# Fitting a Nanobody to the Helical Face of a Truncated Hemoglobin

A helical surface that mixes aromatic rings, small hydroxyl groups and positive charges poses a threefold problem: a binder must cover the nonpolar parts, satisfy the polar groups it buries and accommodate the charges. The site on this bacterial group 1 truncated hemoglobin was such a surface.

Target sequence: MAETSLYYKLGGQKAIKAVVEEFYRRMLEDELVNELFKGIDMNRLKAHQTAFLSYALGGPVEYDGRTLREGHKGLNITSEQYERMIRIMNDTLKTFNVSTDDRIKIESFLRSVKPFVVGH

Starting nanobody: QVQLVESGGGMVQPGGSLRLSCAASGFTLSIKVMSWVRRAPGKGPEWVSTIWPFSGSTSYADSVKGRFTISRDNAKNTLYLQMNSLKPEDTALYYCATGVSERDFGAEHWGQGTQVTVSS

In silico complex, binder last:
């Protein structure tokens, strides 16, 4: 945290909400993952993902594995679907001009949280 | 090339202490969820401890809570497990891994393990 975090570089919570909106727009269009969202309270899920992404980008949010599992309760995400979601997030971040170096860091973090999301 | 290399295992008497180290290369440890897992002879894997990036939030299996402490040194790209008040039932091969949960041991990366043997 010696440098300005990506959270602040992007414009804080407002920017993160925009990223989350675009992320889910792309997810709902994707044939592999869009079935996950049938019957899901999308507003609640987006709010959870905004908090999670804010944490991942170095924002003023505390987060742990229990919170992550609770936010994904009722989703039966496979490993393949999770990897697709990471790719969609990376592509989304490109459209917000997130550098390749920062996208690699975000991807690395997201891969390490996979066991808290997949198979529940 | 990603590597996780554990060290610091050995033989110790009940009540003794050991500190395990896990040197990471090929990725930045400080931005990943990191875990310790152990496998006792003839048994399946048992989650021991996890540390989250940024906040530094930690969690422990009930069997080690109060005796073991997970930590990391970001400058050395190294994860640690301080093990105090060791018991014969702590005898196991101890692995460093990227994030795992009690329910999902599908970590992205695993070390080769370091043996801890607690006997009189």
């Amino acid at each position: 945290m010696a440098e300005t975090s990506l959270y602040y570089k992007l414009g804080g919570q407002k920017a993160i909400k925009a990223v989350v909106e675009e992320f889910y727009r792309r997810m709902l269009e994707d044939e592999l993952v869009n079935e996950l969202f049938k019957g899901i309270d999308m507003n609640r899920l987006k709010a959870h993902q905004t908090a999670f992404l804010s944490y991942a980008l170095g924002g003023p949010v505390e987060y742990d594995g229990r919170t992550l599992r609770e936010g994904h309760k009722g989703l039966n995400i496979t490993s393949e679907q999770y990897e697709r979601m990471i790719r969609i997030m990376n592509d989304t971040l490109k459209t917000f001009n997130v550098s390749t170096d920062d996208r690699i860091k975000i991807e690395s973090f997201l891969r390490s949280v996979k066991p808290f999301v997949v198979g529940h | 090339q990603v590597q996780l290399v554990e060290s610091g295992g050995g033989m110790v008497q009940p009540g003794g202490s050991l500190r395990l180290s896990c040197a990471a290369s090929g990725f930045t440890l400080s931005i990943k969820v990191m875990s310790w897992v152990r496998r006792a002879p003839g048994k399946g894997p048992e989650w021991v401890s996890t540390i989250w990036p940024f906040s530094g939030s930690t969690s422990y299996a009930d069997s080690v809570k109060g005796r073991f402490t997970i930590s990391r040194d970001n400058a050395k790209n190294t994860l640690y497990l301080q093990m105090n008040s060791l018991k014969p039932e702590d005898t196991a091969l101890y692995y460093c891994a990227t994030g795992v949960s009690e329910r999902d041991f599908g970590a992205e990366h695993w070390g080769q393990g370091t043996q801890v043997t607690v006997s009189s």

All structures and outcomes were computed, and none was confirmed by experiment. Each candidate was made from, and compared with, the best design so far, called the incumbent. Numbering is sequential along each chain and follows no antibody scheme.

## 1. P53->N

In the binder's CDR2, P53 rested against target F109, and its backbone hydrogen-bonded to target Y55. The binder bearing P53->N was predicted to hold the target less well than the incumbent.

No reliable bound arrangement emerged. Asparagine probably lacked both the nonpolar surface and the backbone restraint of proline.

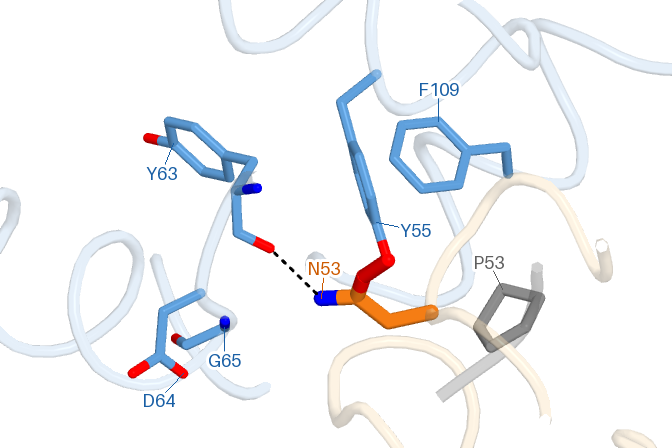
P53->N near target Y55 and F109, with the old side chain gray, the new one orange and target residues blue. These views use one predicted model apiece and draw its polar contacts as dashes; the description keeps to bonds found in a majority of the models.

## 2. S55->T/G99->R

Binder S55, in CDR2, lay against target Y55, while G99, in CDR3, grazed target S112, P115 and F116. Weaker binding was computed for the pair.

The candidate could not be placed with confidence. Arginine may have crowded the interface, but its effect could not be separated from that of threonine.

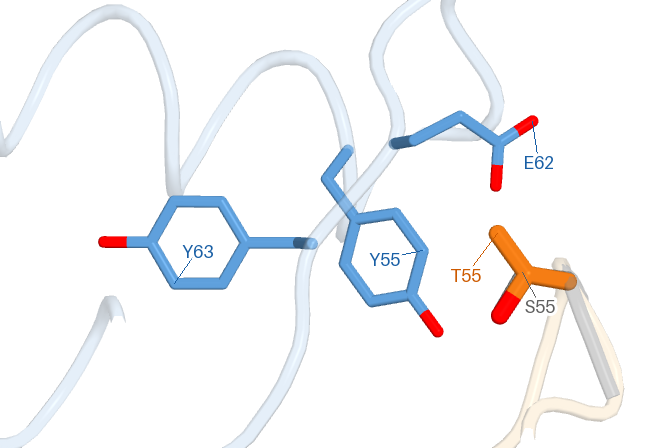
S55->T, laid onto the incumbent's pose, near target Y55, E62 and Y63.

## 3. I31->Y/G106->N

Binder I31, in CDR1, leaned on target K105, and G106, in CDR3, brushed target P115. With both swaps, the nanobody became a stronger predicted binder and the new incumbent.

Y31 kept the K105 contact and formed a backbone-to-backbone hydrogen bond with target F109, while N106 remained peripheral. CDR2 contacts also shifted: binder W52 exchanged target F116 for F52, binder F54 reached target L57, and the hydrogen bond to target Y55 passed from binder P53 to S57. The gain may have reflected this broader resettling, and neither swap could be credited alone.

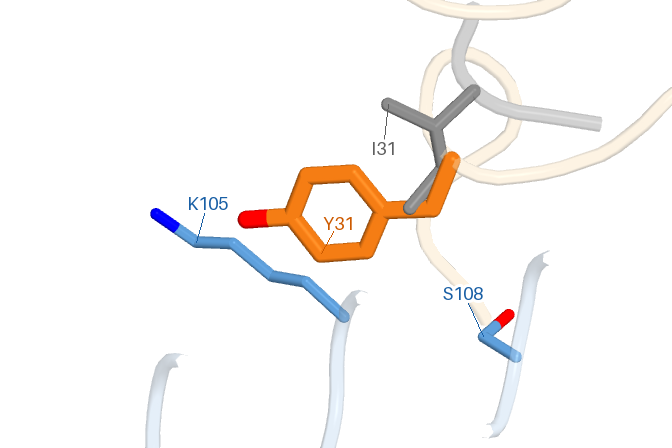
I31->Y near target K105 and S108.

## 4. W52->A

The indole of binder W52, in CDR2, contacted target F52, Y55, G65 and F109. The predicted effect of W52->A on binding was strongly unfavorable.

No dependable complex was found. A methyl group presumably could not span the aromatic patch that tryptophan had covered.

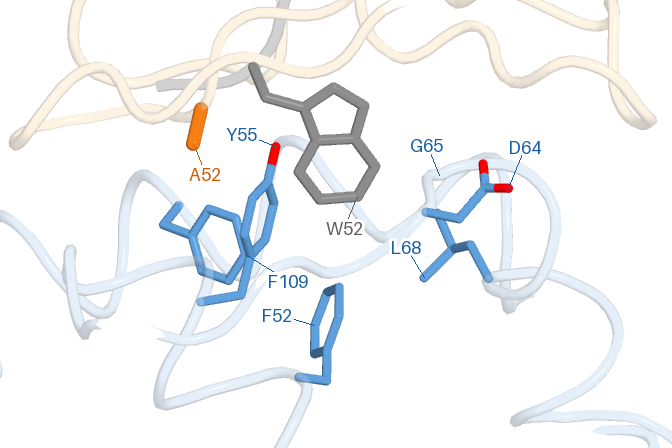
W52->A among target F52, Y55, G65 and F109.

## 5. R103->D

Binder R103, in CDR3, had no consistent partner in the incumbent, although in the starting design it had stood near the likewise positive target R69. Variant R103->D showed a gain in computed affinity and became the incumbent.

D103 formed a salt bridge with target R69, and binder S101 gained a hydrogen bond to the backbone of target P115. Reversing the charge probably turned a potential repulsion into an attraction.

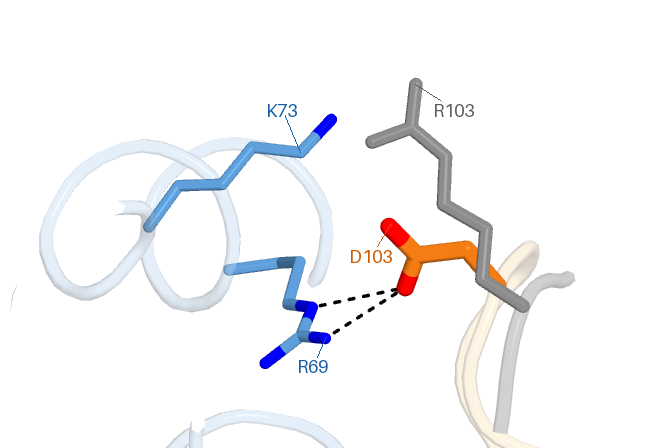
R103->D near target R69 and K73.

## 6. F54->L/G99->A

Binder F54, in CDR2, touched target L6, A56, L57, K105 and F109, while binder G99 skimmed target S112 and P115. Following these swaps, the nanobody was expected to bind far more weakly.

Its position on the target became uncertain. Either the loss of an aromatic face or the added methyl group at position 99 could have been responsible.

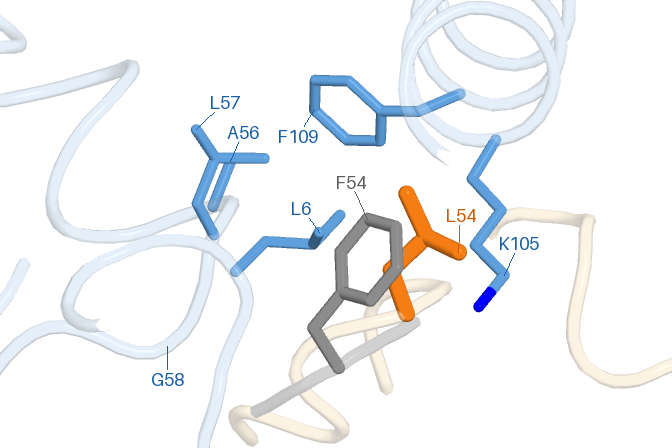
F54->L among target L6, A56, L57 and F109.

## 7. W52->L

Binder W52 now lay against target F52, Y55, G65, F109 and F116. The candidate bearing W52->L was predicted to adhere much less well than the incumbent.

It had no well-defined binding mode. Because leucine is also nonpolar, the result suggested that this patch called for the breadth or flatness of the indole as well as hydrophobicity.

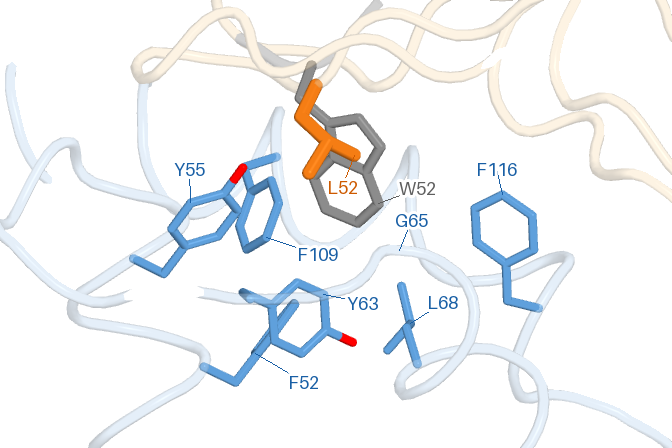
W52->L among target F52, Y55, F109 and F116.

## 8. P53->F

The ring of binder P53 still sat on target F109. Much weaker binding was computed for P53->F.

No new contacts could be assigned reliably. With both a polar and an aromatic replacement disfavored, proline's compact shape or its restraint of CDR2 seemed to be what mattered.

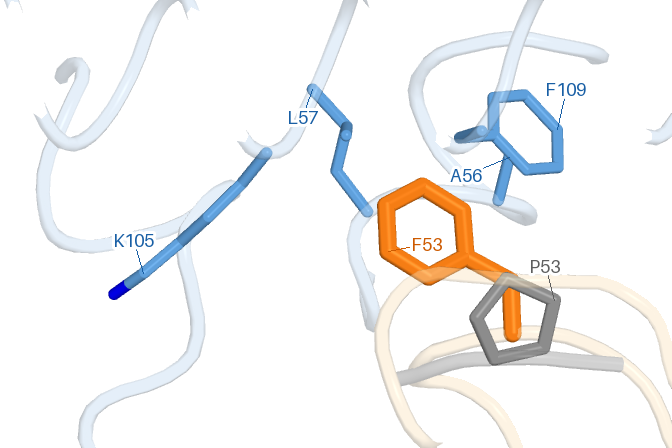
P53->F near target A56, L57, K105 and F109.

## 9. K32->Y

Binder K32, in CDR1, lay along target S108 and S112 and hydrogen-bonded to both the side chain and the backbone of S108. With tyrosine swapped in, the nanobody ended up a far weaker predicted binder.

The complex was left poorly defined. A rigid phenol probably could not reproduce the bonds made by lysine's flexible, amine-tipped chain.

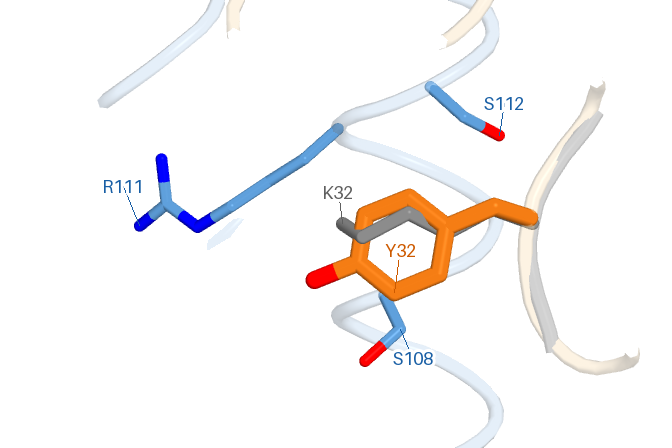
K32->Y near target S108, R111 and S112.

## 10. Y31->N

Binder Y31 touched target K105 and S108, and its backbone bonded to that of target F109. The modelled effect of Y31->N on binding was roughly neutral, so the incumbent kept tyrosine.

N31 preserved the K105 contact and the backbone hydrogen bond. The aromatic ring therefore appeared dispensable, as is plausible where a residue interacts partly through its main chain.

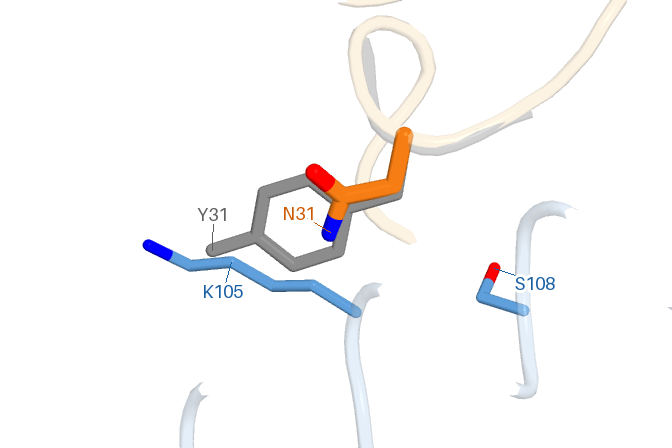
Y31->N near target K105 and S108.

## 11. S101->W

Binder S101, in CDR3, hydrogen-bonded to the backbone of target P115 and nestled against target F116. Variant S101->W showed a large loss in predicted affinity.

No trustworthy placement resulted. Tryptophan removed the hydroxyl group and probably demanded more room than the site offered.

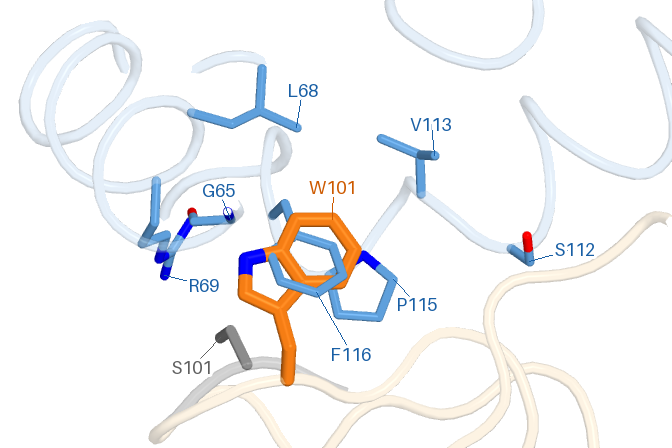
S101->W, laid onto the incumbent's pose, near target L68, R69, P115 and F116.

## 12. G99->S

Binder G99 made only glancing contact with target S112 and P115. Following G99->S, the nanobody was predicted to bind far more weakly.

The bound geometry was unresolved, and glycine's sparse contacts did not explain so large a loss. The position may have lacked space for a side chain, or required backbone angles that glycine adopts most easily.

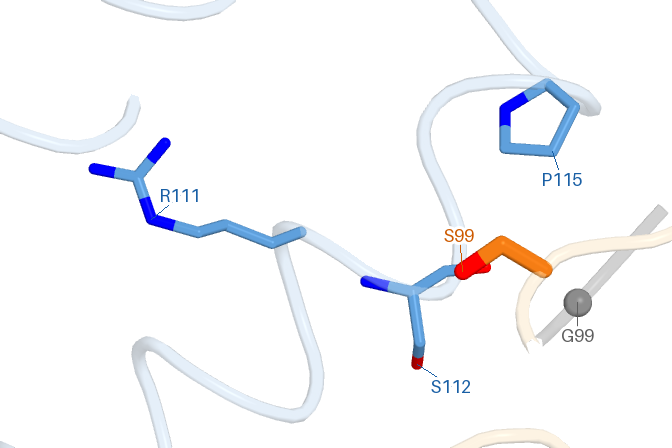
G99->S near target R111, S112 and P115.

## 13. W52->E

Binder W52 covered target G65 and the rings of F52, Y55, F109 and F116. The binder bearing W52->E was expected to grip the target far less well than the incumbent.

It found no convincing seat. Glutamate gave up the indole's surface and would probably have paid a penalty for shedding water among nonpolar rings.

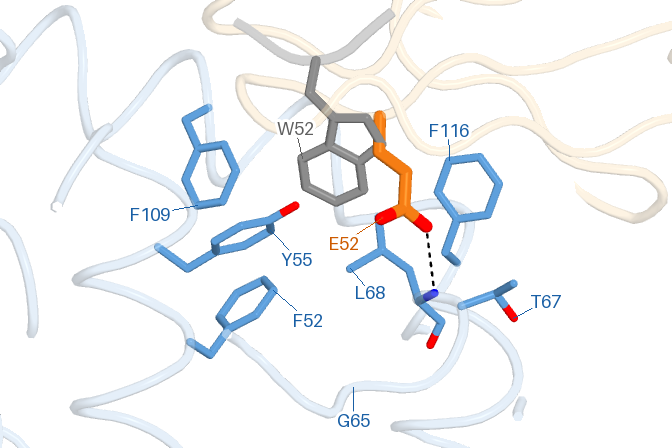
W52->E among target F52, Y55, F109 and F116.

## 14. F54->W

The ring of binder F54 met target L6, A56, L57, K105 and F109. Tighter binding was computed for F54->W, and this candidate became the incumbent.

W54 rested on target A56 and F109 alone, and binder D104 lost a contact with target H120. These changes did not explain the gain, although the broader ring may have covered its remaining partners more fully.

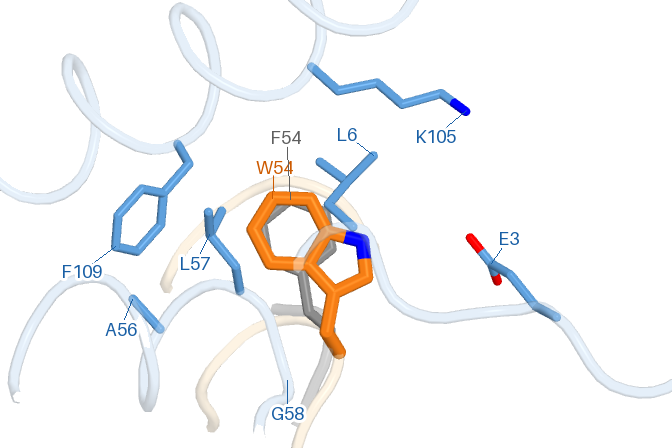
F54->W among target L6, A56, L57 and F109.

## 15. Y31->R/E102->L

Binder Y31 touched target K105 and bonded to the backbone of target F109, while E102, in the binder's CDR3, now formed a salt bridge with target R69. With both swaps, the nanobody ended up a much weaker predicted binder.

Its orientation could not be established. Leucine could not sustain the salt bridge, and arginine may have been repelled by target K105, but their separate costs remained unknown.

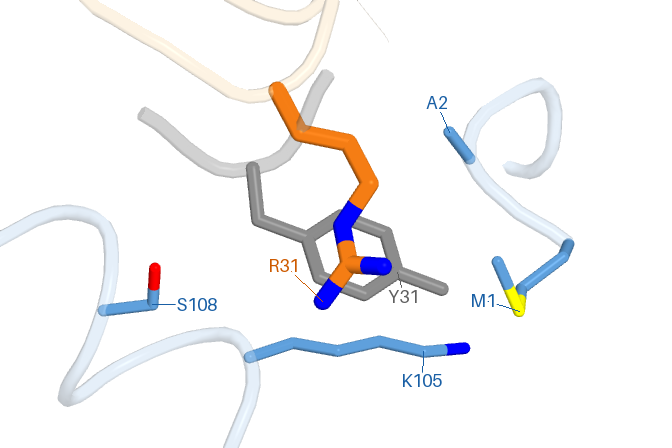
Y31->R near target K105 and S108.

## 16. G99->V

Binder G99 lay just within reach of target S112, P115 and F116. The computed effect of G99->V on binding was strongly unfavorable.

Again no secure placement emerged. Nonpolar valine fared much as polar serine had, which pointed to a constraint of space or backbone shape.

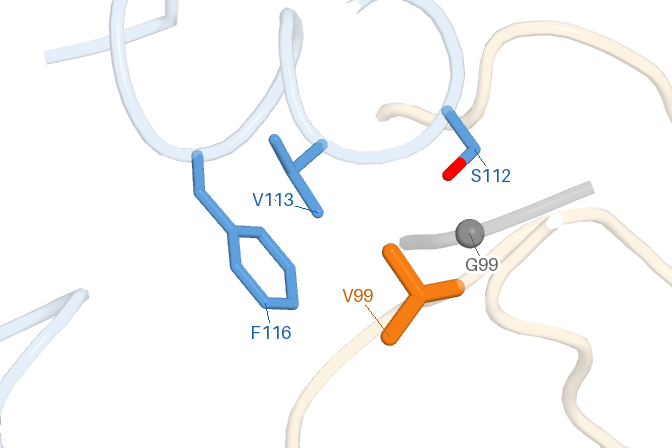
G99->V near target S112, V113 and F116.

## The resulting design

Candidate 14 was the best overall, carrying I31->Y/F54->W/R103->D/G106->N. It was predicted to bind far better than the starting nanobody, with moderate confidence in the modelled interface.

Final nanobody: QVQLVESGGGMVQPGGSLRLSCAASGFTLSYKVMSWVRRAPGKGPEWVSTIWPWSGSTSYADSVKGRFTISRDNAKNTLYLQMNSLKPEDTALYYCATGVSEDDFNAEHWGQGTQVTVSS

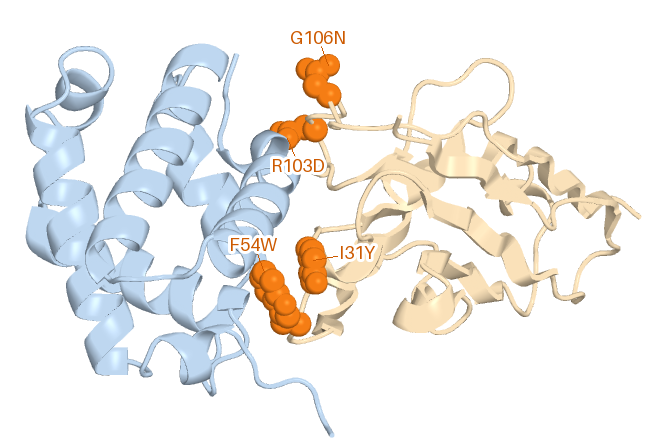
The whole final complex, with the target pale blue, the binder pale orange and the side chains that differ from the start as orange spheres.

## What the predictions favored

The predictions favored broad aromatic side chains flanking a proline in CDR2. Binder W52 covered target F52, Y55 and F109, binder P53 sat on F109, and binder W54 met target A56 and F109. In CDR1, K32 supplied hydrogen bonds to target S108, and V33 touched target F109 and F116 while its backbone bonded to S112. Binder position 31 accepted tyrosine or asparagine about equally.

In CDR3, the predictions favored glycine at 99, a small hydrogen-bonding residue at 101 and acidic side chains near target R69. Binder D103 formed that salt bridge when introduced, and E102 held it in the final design.

The swaps to avoid were those that shrank binder W52, replaced P53, put bulky rings at 32 or 101, or added a side chain at 99. Removing the acid at 102 while adding a positive charge at 31 was also strongly disfavored.